Fitting a minibinder to a charged helical surface

A surface that mixes charges with hydrophobic patches poses a chemical problem: a binder must cover the nonpolar side chains without stripping water from charged groups and leaving them unpaired. The helical site studied here, on a DNA repair protein from Pseudobdellovibrionaceae (possibly one domain of it), set leucine, isoleucine and alanine among lysines, acidic residues and amides. All structures and binding outcomes below were computed, not measured.

Target sequence: MKKLALCAFAAGSLALMGCQSMIDKAKKEAKYSAYEMVGVEKRDLFKKEVKKVQSSQEDTSEAFKDALEKLQKIYAFDGGNLERQYKSLNSSYEDAQKEVASVHERVKTLETTAEDLFKEWEGEIQQISAADLRRKSSENLRATRQHYNQFHASLKKSEKSMDPVLQKLKDHVLYMKHNLNAKAIAGLKVESDKIQNDIAALIKNMNDSIAQAESFAKTID

Starting 93-residue minibinder: SEVQRRIEAGIEASERAADRVEELRRQQDEVREAADNGDPDAQAELQRLKNQANIERVLALLDIRKLLKAVAEAGGDPGKTARLEAVVARLNQ

Folding the sequences together gives this model.
């Protein structure tokens, strides 16, 4: 419902031309025109994007937690239905793949929104003639950017580790697909320990980034 | 209510996860002297126990974050919040 409402508003307001490129340009110009009039709205948009990235990492952490638990069960196989366990693991891998793609998209949008916000804010500071107000606003911009950089560094650390870990998980899923028997799986103890540690490290990185997002979101209230 | 029962079960599971992590830490202490003295079997066992404890800790902290959100959405019971925060403290020792 939220996604449909955003699309309907953007699509219905500013379509002046018949091509998709002109529609996208008109949407961008309308967006920035509204924010130029009310700086509070651009800060609110930025805060919403921080929260969307936080939520996307929460969903991704849950997907990788599911995958890790399924890996633990299949590598500790004790006589249940191995095909059902494999299918469950593969489903968790597919969910993780979708959530990683969503994180990449949300991070890109957040980075663009942050760059636009800080650029506009810095330009407006230059228009302040009163030295004390200019200094106070410059201090606020610097503090906000510093907090954002801490969050962003944590976010990039978790994002950069997602695709390598996802690929390792894919390799395990494909190996099990081709070798779905207790003997072949039992022979992979070292590999099993390695992938489990890698997934746990990724989940830790995402939890750290989620905590930084929560902290940063509070500073832009 | 059913939501409150799910939250309570989750808190109890988190408390049990902290118990498992504390037991794994105790087992690390049991092999630490031999590992520090260079025993390669003790060094391998220490590393295994550290990895296992870290995995359990990471998974438990993820569950607790979700549970704290669920508690807040269900009215913010301060008793349940305090129990979860106590589990976090145990996990982060």
């Amino acid at each position: 419902m939220k996604k449909l409402a955003l699309c309907a508003f953007a699509a219905g307001s500013l379509a002046l031309m018949g091509c998709q490129s002109m529609i996208d340009k008109a949407k961008k110009e309308a967006k920035y025109s509204a924010y130029e009039m009310v700086g509070v709205e651009k800060r609110d948009l930025f805060k919403k994007e921080v929260k969307k990235v936080q939520s996307s990492q929460e969903d991704t952490s849950e997907a990788f937690k599911d995958a890790l638990e399924k890996l633990q069960k299949i590598y500790a196989f004790d006589g249940g239905n191995l095909e059902r366990q494999y299918k469950s693991l593969n489903s968790s891998y597919e969910d993780a793949q979708k959530e990683v793609a969503s994180v990449h998209e949300r991070v890109k949008t957040l980075e663009t929104t942050a760059e636009d916000l800080f650029k506009e804010w810095e330009g407006e500071i230059q228009q302040i003639s009163a030295a004390d107000l200019r200094r106070k606003s410059s201090e606020n911009l610097r503090a906000t950017r510093q907090h954002y950089n801490q969050f962003h560094a944590s976010l990039k650390k978790s994002e950069k580790s997602m695709d390598p870990v996802l690929q390792k998980l894919k390799d395990h899923v494909l190996y099990m697909k081709h070798n779905l028997n207790a003997k072949a799986i039992a022979g992979l103890k070292v590999e099993s320990d390695k992938i489990q540690n890698d997934i746990a490290a990724l989940i830790k990185n995402m939890n750290d980034s989620i905590a930084q997002a929560e902290s940063f979101a509070k500073t832009i209230d | 209510s059913e939501v409150q029962r799910r939250i309570e079960a989750g808190i109890e599971a988190s408390e049990r996860a902290a118990d498992r992590v504390e037991e794994l830490r105790r087992q690390q202490d049991e092999v630490r002297e031999a590992a520090d003295n260079g025993d390669p079997d003790a060094q391998a066992e220490l590393q295994r126990l550290k990895n296992q404890a870290n995995i359990e800790r990471v998974l438990a902290l993820l569950d607790i974050r979700k549970l704290l959100k669920a508690v807040a959405e269900a009215g913010g019971d301060p008793g349940k919040t305090a129990r979860l925060e106590a589990v976090v403290a145990r996990l982060n020792q």

The binder initially met the target through its second helix. Binder N51, I55, V58, L59 and L62 supplied packing, while D63, R65, K66 and K69 formed salt bridges. Each round made a change to the parent sequence, the best design so far, and was judged against it.

Round 1 made A89E in the binder's third helix, where alanine had no lasting contact with the target. The change was predicted to be harmless but brought no gain and was not kept. Glutamate also stayed clear of the target, which probably explains the result, although binder L62 lost its packing against target S61.

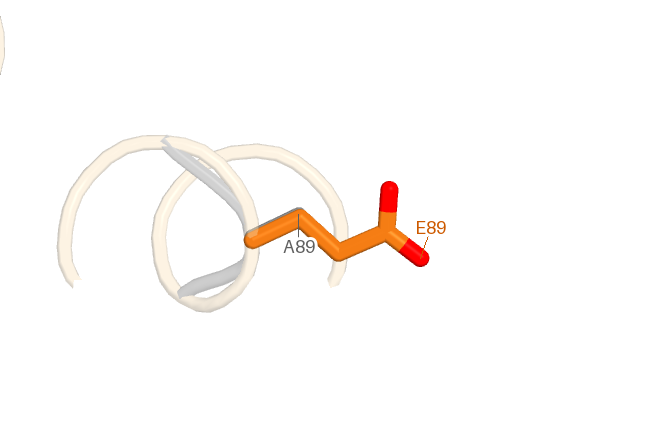
A89E, with the old binder laid onto the new pose, the old side chain gray and the new orange; target residues, blue in close-ups, are too distant to appear. Only one of the repeated predictions is pictured each time, with dashes for its possible hydrogen bonds; the text goes by what most predictions agree on, which may be fewer bonds.

Round 2 tried I55W, replacing an isoleucine that rested against target Q196. Predicted affinity was far lower, and the binder could not be placed reliably. The large indole ring may not have fitted the space available.

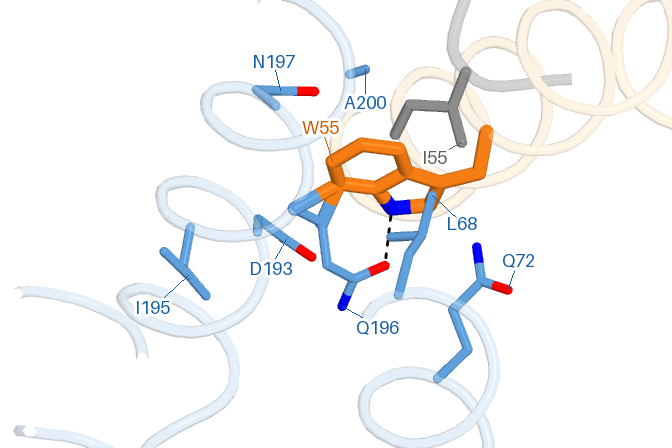
I55W among target residues including L68, Q196, N197 and A200.

In round 3, L59W replaced a leucine lying against target K65 and L68. This was predicted to be very damaging. No convincing bound arrangement emerged, perhaps because tryptophan was the wrong shape for a patch formed by leucine and the hydrocarbon stem of lysine.

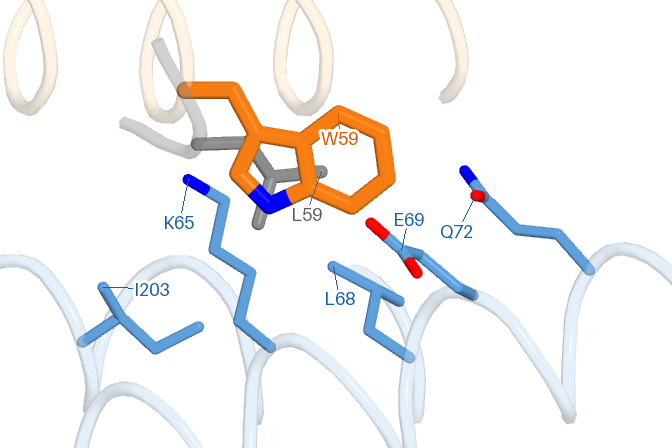
L59W with target K65, L68, E69, Q72 and I203.

Round 4 introduced R65W, where the binder's arginine touched target I210 and formed a salt bridge with target E214. The variant was far inferior by the score, and its position on the target was uncertain. Tryptophan offers nonpolar surface, but presumably could not replace arginine's charged tip.

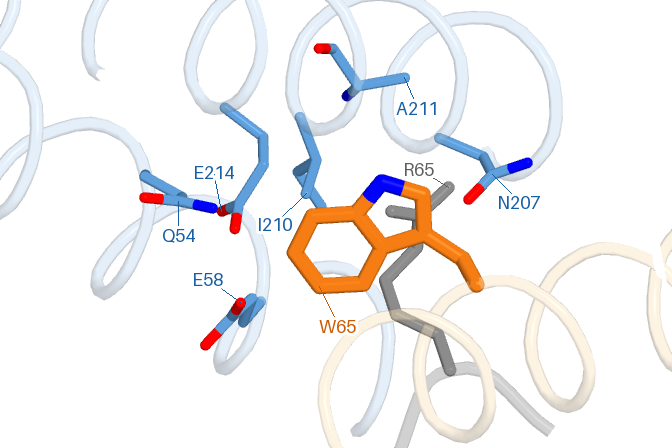
R65W with target residues including E58, N207, I210 and E214.

Round 5 exchanged the same arginine, with the same partners, through R65V. The change was predicted to be very harmful and left no dependable model of the complex. Short, uncharged valine probably lacked both the reach and the polarity needed there.

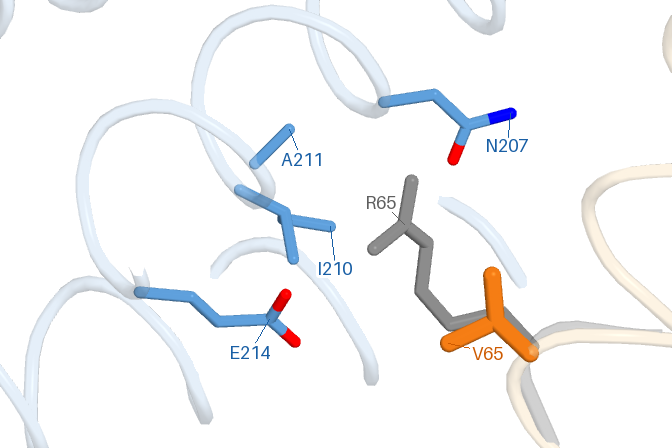
R65V laid onto the earlier design's pose, near target N207, I210, A211 and E214.

In round 6, K66E reversed the charge of a binder lysine paired with target E62. Predicted affinity fell sharply, with no well-defined binding mode. An attraction had likely become a repulsion between carboxylates.

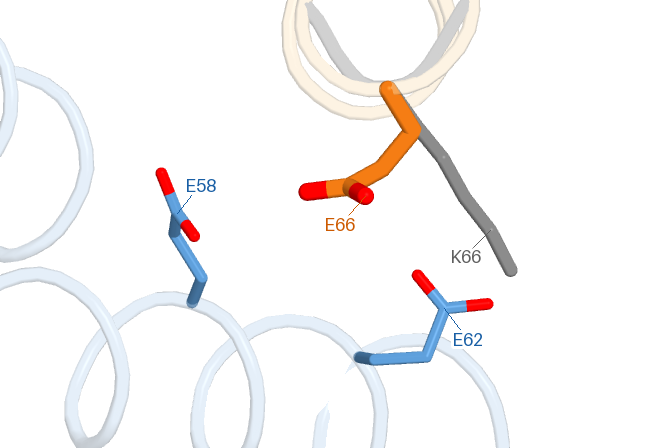
K66E laid onto the earlier design's pose, beside target E58 and E62.

Round 7 tested D63W at the aspartate that formed a salt bridge with target K65. It was predicted to be severely damaging, so the starting design remained the parent sequence. The binder's placement was unreliable; the lost charge, the added bulk or both could have been responsible.

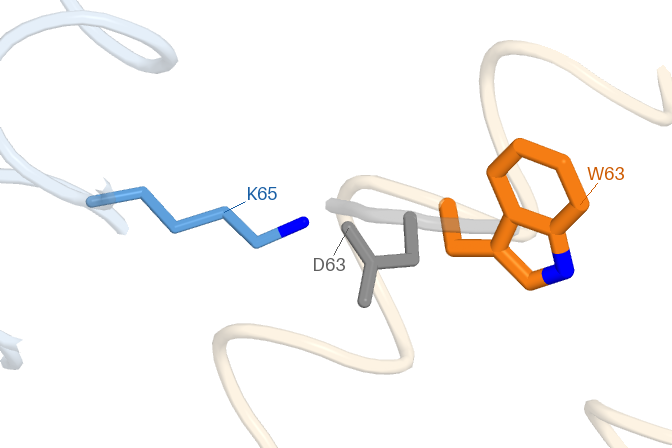
D63W beside target K65.

Round 8 made L62Y, at a leucine that sat against target S61 and K65. Predicted affinity was higher, and the variant became the parent sequence. Tyrosine kept those neighbors, extended its packing to target E62, I203 and N207, and hydrogen-bonded to target E62 and the backbone of target E58. Binder V58 also gained contact with target A200. A ring tipped with a hydroxyl seems to have suited this partly polar spot, covering surface while offering a partner to nearby oxygens.

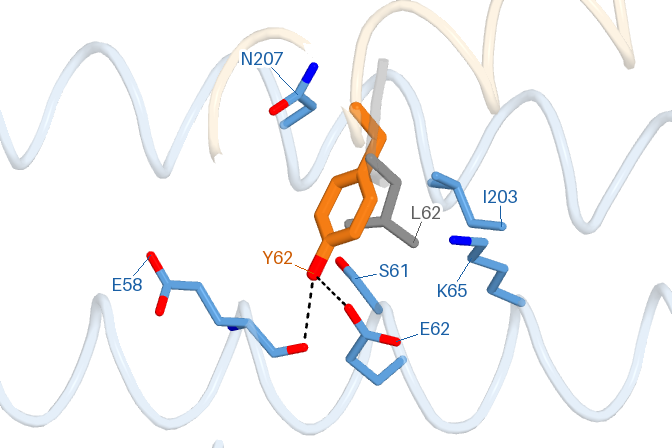
L62Y with target E58, S61, E62, K65, I203 and N207.

Round 9 tried R65S. In the new parent sequence, the arginine formed a salt bridge with target E58, hydrogen-bonded to target N207, and lay against both N207 and I210. Serine was far inferior by the score. No trustworthy complex resulted, probably because so short a side chain could not span those partners.

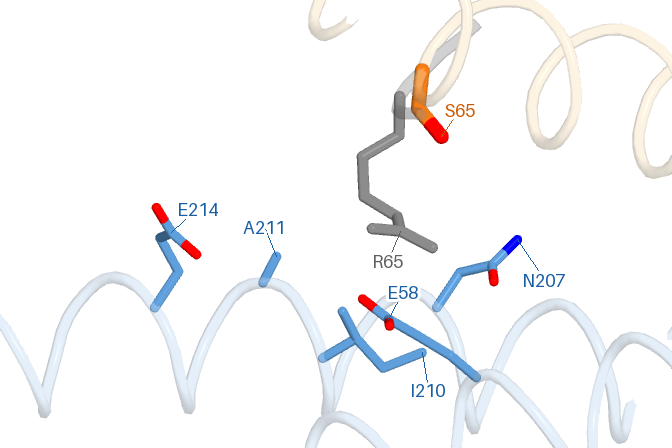
R65S with target E58, N207, I210, A211 and E214.

In round 10, L59K put a charge where leucine met target K65 and L68. The change was predicted to be harmful and was dropped. Lysine still touched target L68 and added a hydrogen bond to target Q72, but lost target K65. Elsewhere, binder Y62 lost its hydrogen bond to target E62, and binder R65 let go of target N207. The new bond apparently did not repay these losses, and a positive charge near the target's lysine may have added to the cost.

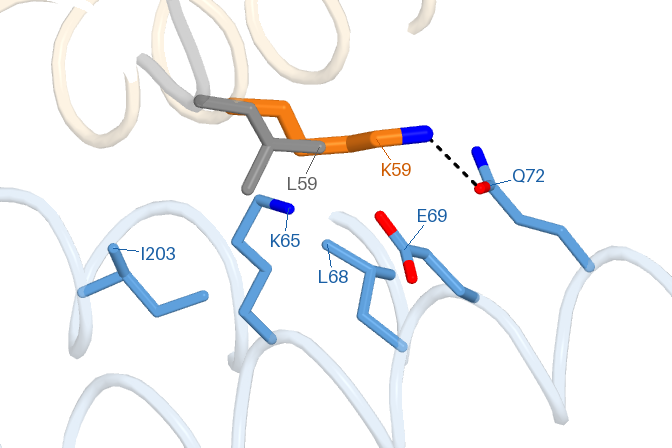
L59K with target K65, L68, E69, Q72 and I203.

Round 11 made E56A, at a second-helix glutamate with no consistent target partner. It was predicted to be advantageous and joined L62Y in the parent sequence. Alanine had no such partner either, so the contacts did not explain the gain. Its strong preference for helices, or the removal of a negative charge, may have contributed.

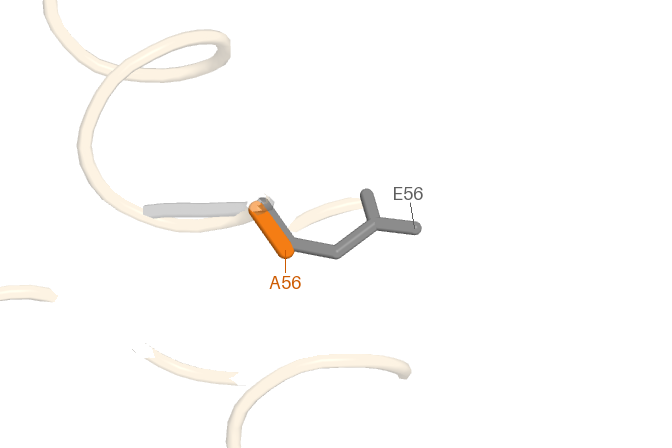
E56A, with no target residue close enough to be drawn.

Round 12 tested R65H, with the arginine still engaging target E58, N207 and I210. Predicted affinity was much lower. Histidine made no persistent contact with the target, plausibly because it is shorter and mostly uncharged at neutral pH.

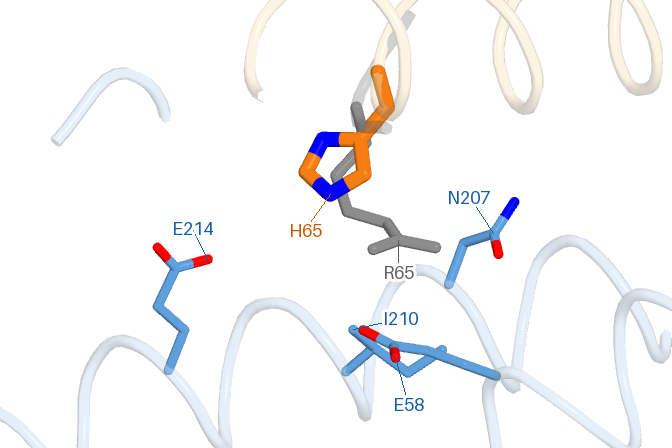
R65H with target E58, N207, I210 and E214.

In round 13, R65K placed a different positive side chain among those same partners. This was predicted to be very harmful, and arginine stayed. Lysine only grazed target E58 and I210. Binder I55 gained contact with target N197 and binder Y62 a hydrogen bond to the backbone of target E62, but Y62 lost target I203, binder V58 lost target K204, and binder D63 came near the like-charged target E69. Charge alone seemed insufficient: every replacement here pointed to a need for arginine's length and broad, hydrogen-bonding guanidinium group.

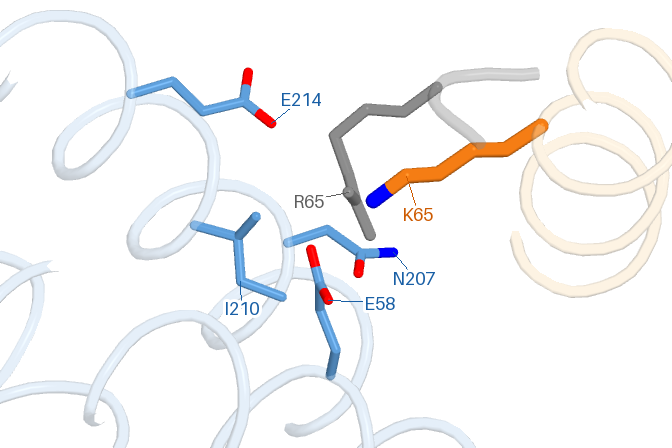
R65K with target E58, N207, I210 and E214.

Round 14 used L59A to trim the leucine contacting target K65 and L68. The variant was far inferior by the score and had no clear bound position. Alanine probably left the patch uncovered. Together with tryptophan and lysine, it suggested that this position needed a medium-sized nonpolar side chain.

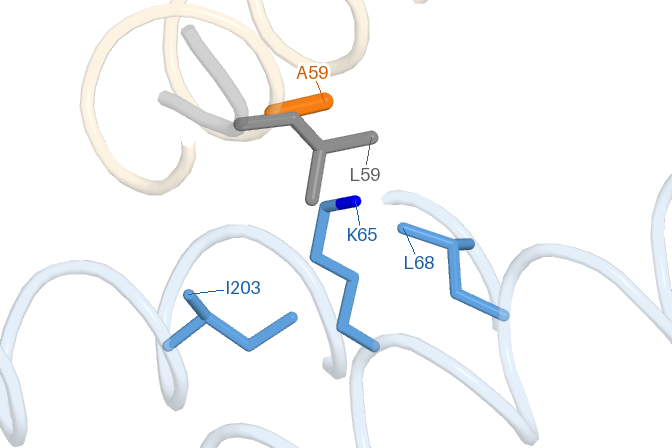
L59A with target K65, L68 and I203.

Round 15 introduced K69F. This binder lysine had paired with target E58 in the starting design, but had no stable contact in the parent sequence, where binder R65 held that partner. Predicted affinity was far higher, and the change was kept. Phenylalanine settled against target I210 and E214, likely turning an idle position into useful cover for the isoleucine and the glutamate's hydrocarbon stem.

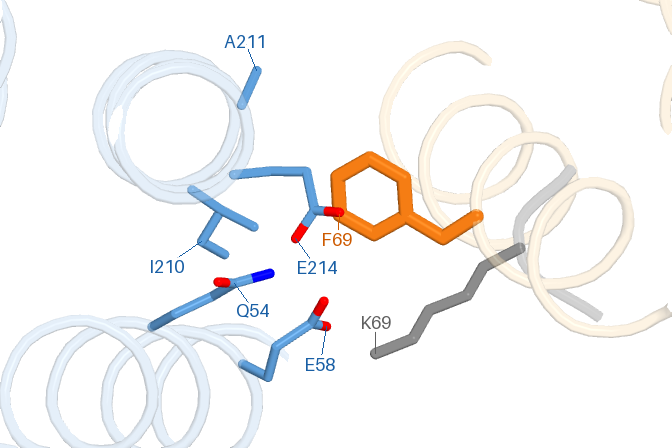
K69F with target Q54, E58, I210, A211 and E214.

The best design was L62Y+E56A+K69F, far superior to the start by the score and with a confidently modelled interface.

Its sequence: SEVQRRIEAGIEASERAADRVEELRRQQDEVREAADNGDPDAQAELQRLKNQANIARVLALYDIRKLLFAVAEAGGDPGKTARLEAVVARLNQ

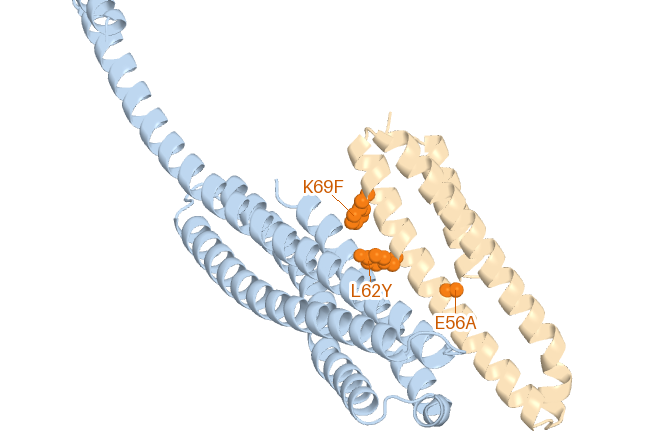
The final complex, with the target pale blue, the binder pale orange and the side chains of L62Y+E56A+K69F as orange spheres.

The predictions favored an interface carried by the binder's second helix. They preferred aliphatic side chains at binder I55 and L59, tyrosine at 62 for combined packing and hydrogen bonding, and phenylalanine at 69 against target I210. They also favored matched charges: binder D63 with target K65, binder K66 with target E62, and specifically arginine at binder position 65, reaching target E58 and N207. Binder N51 and V58 made contacts but were never varied, while alanine at 56 was favored without a steady contact. The changes to avoid, by these predictions, were tryptophan at binder 55, 59 or 63, a small or charged residue at 59, charge reversal at 66, and replacing R65, even with lysine.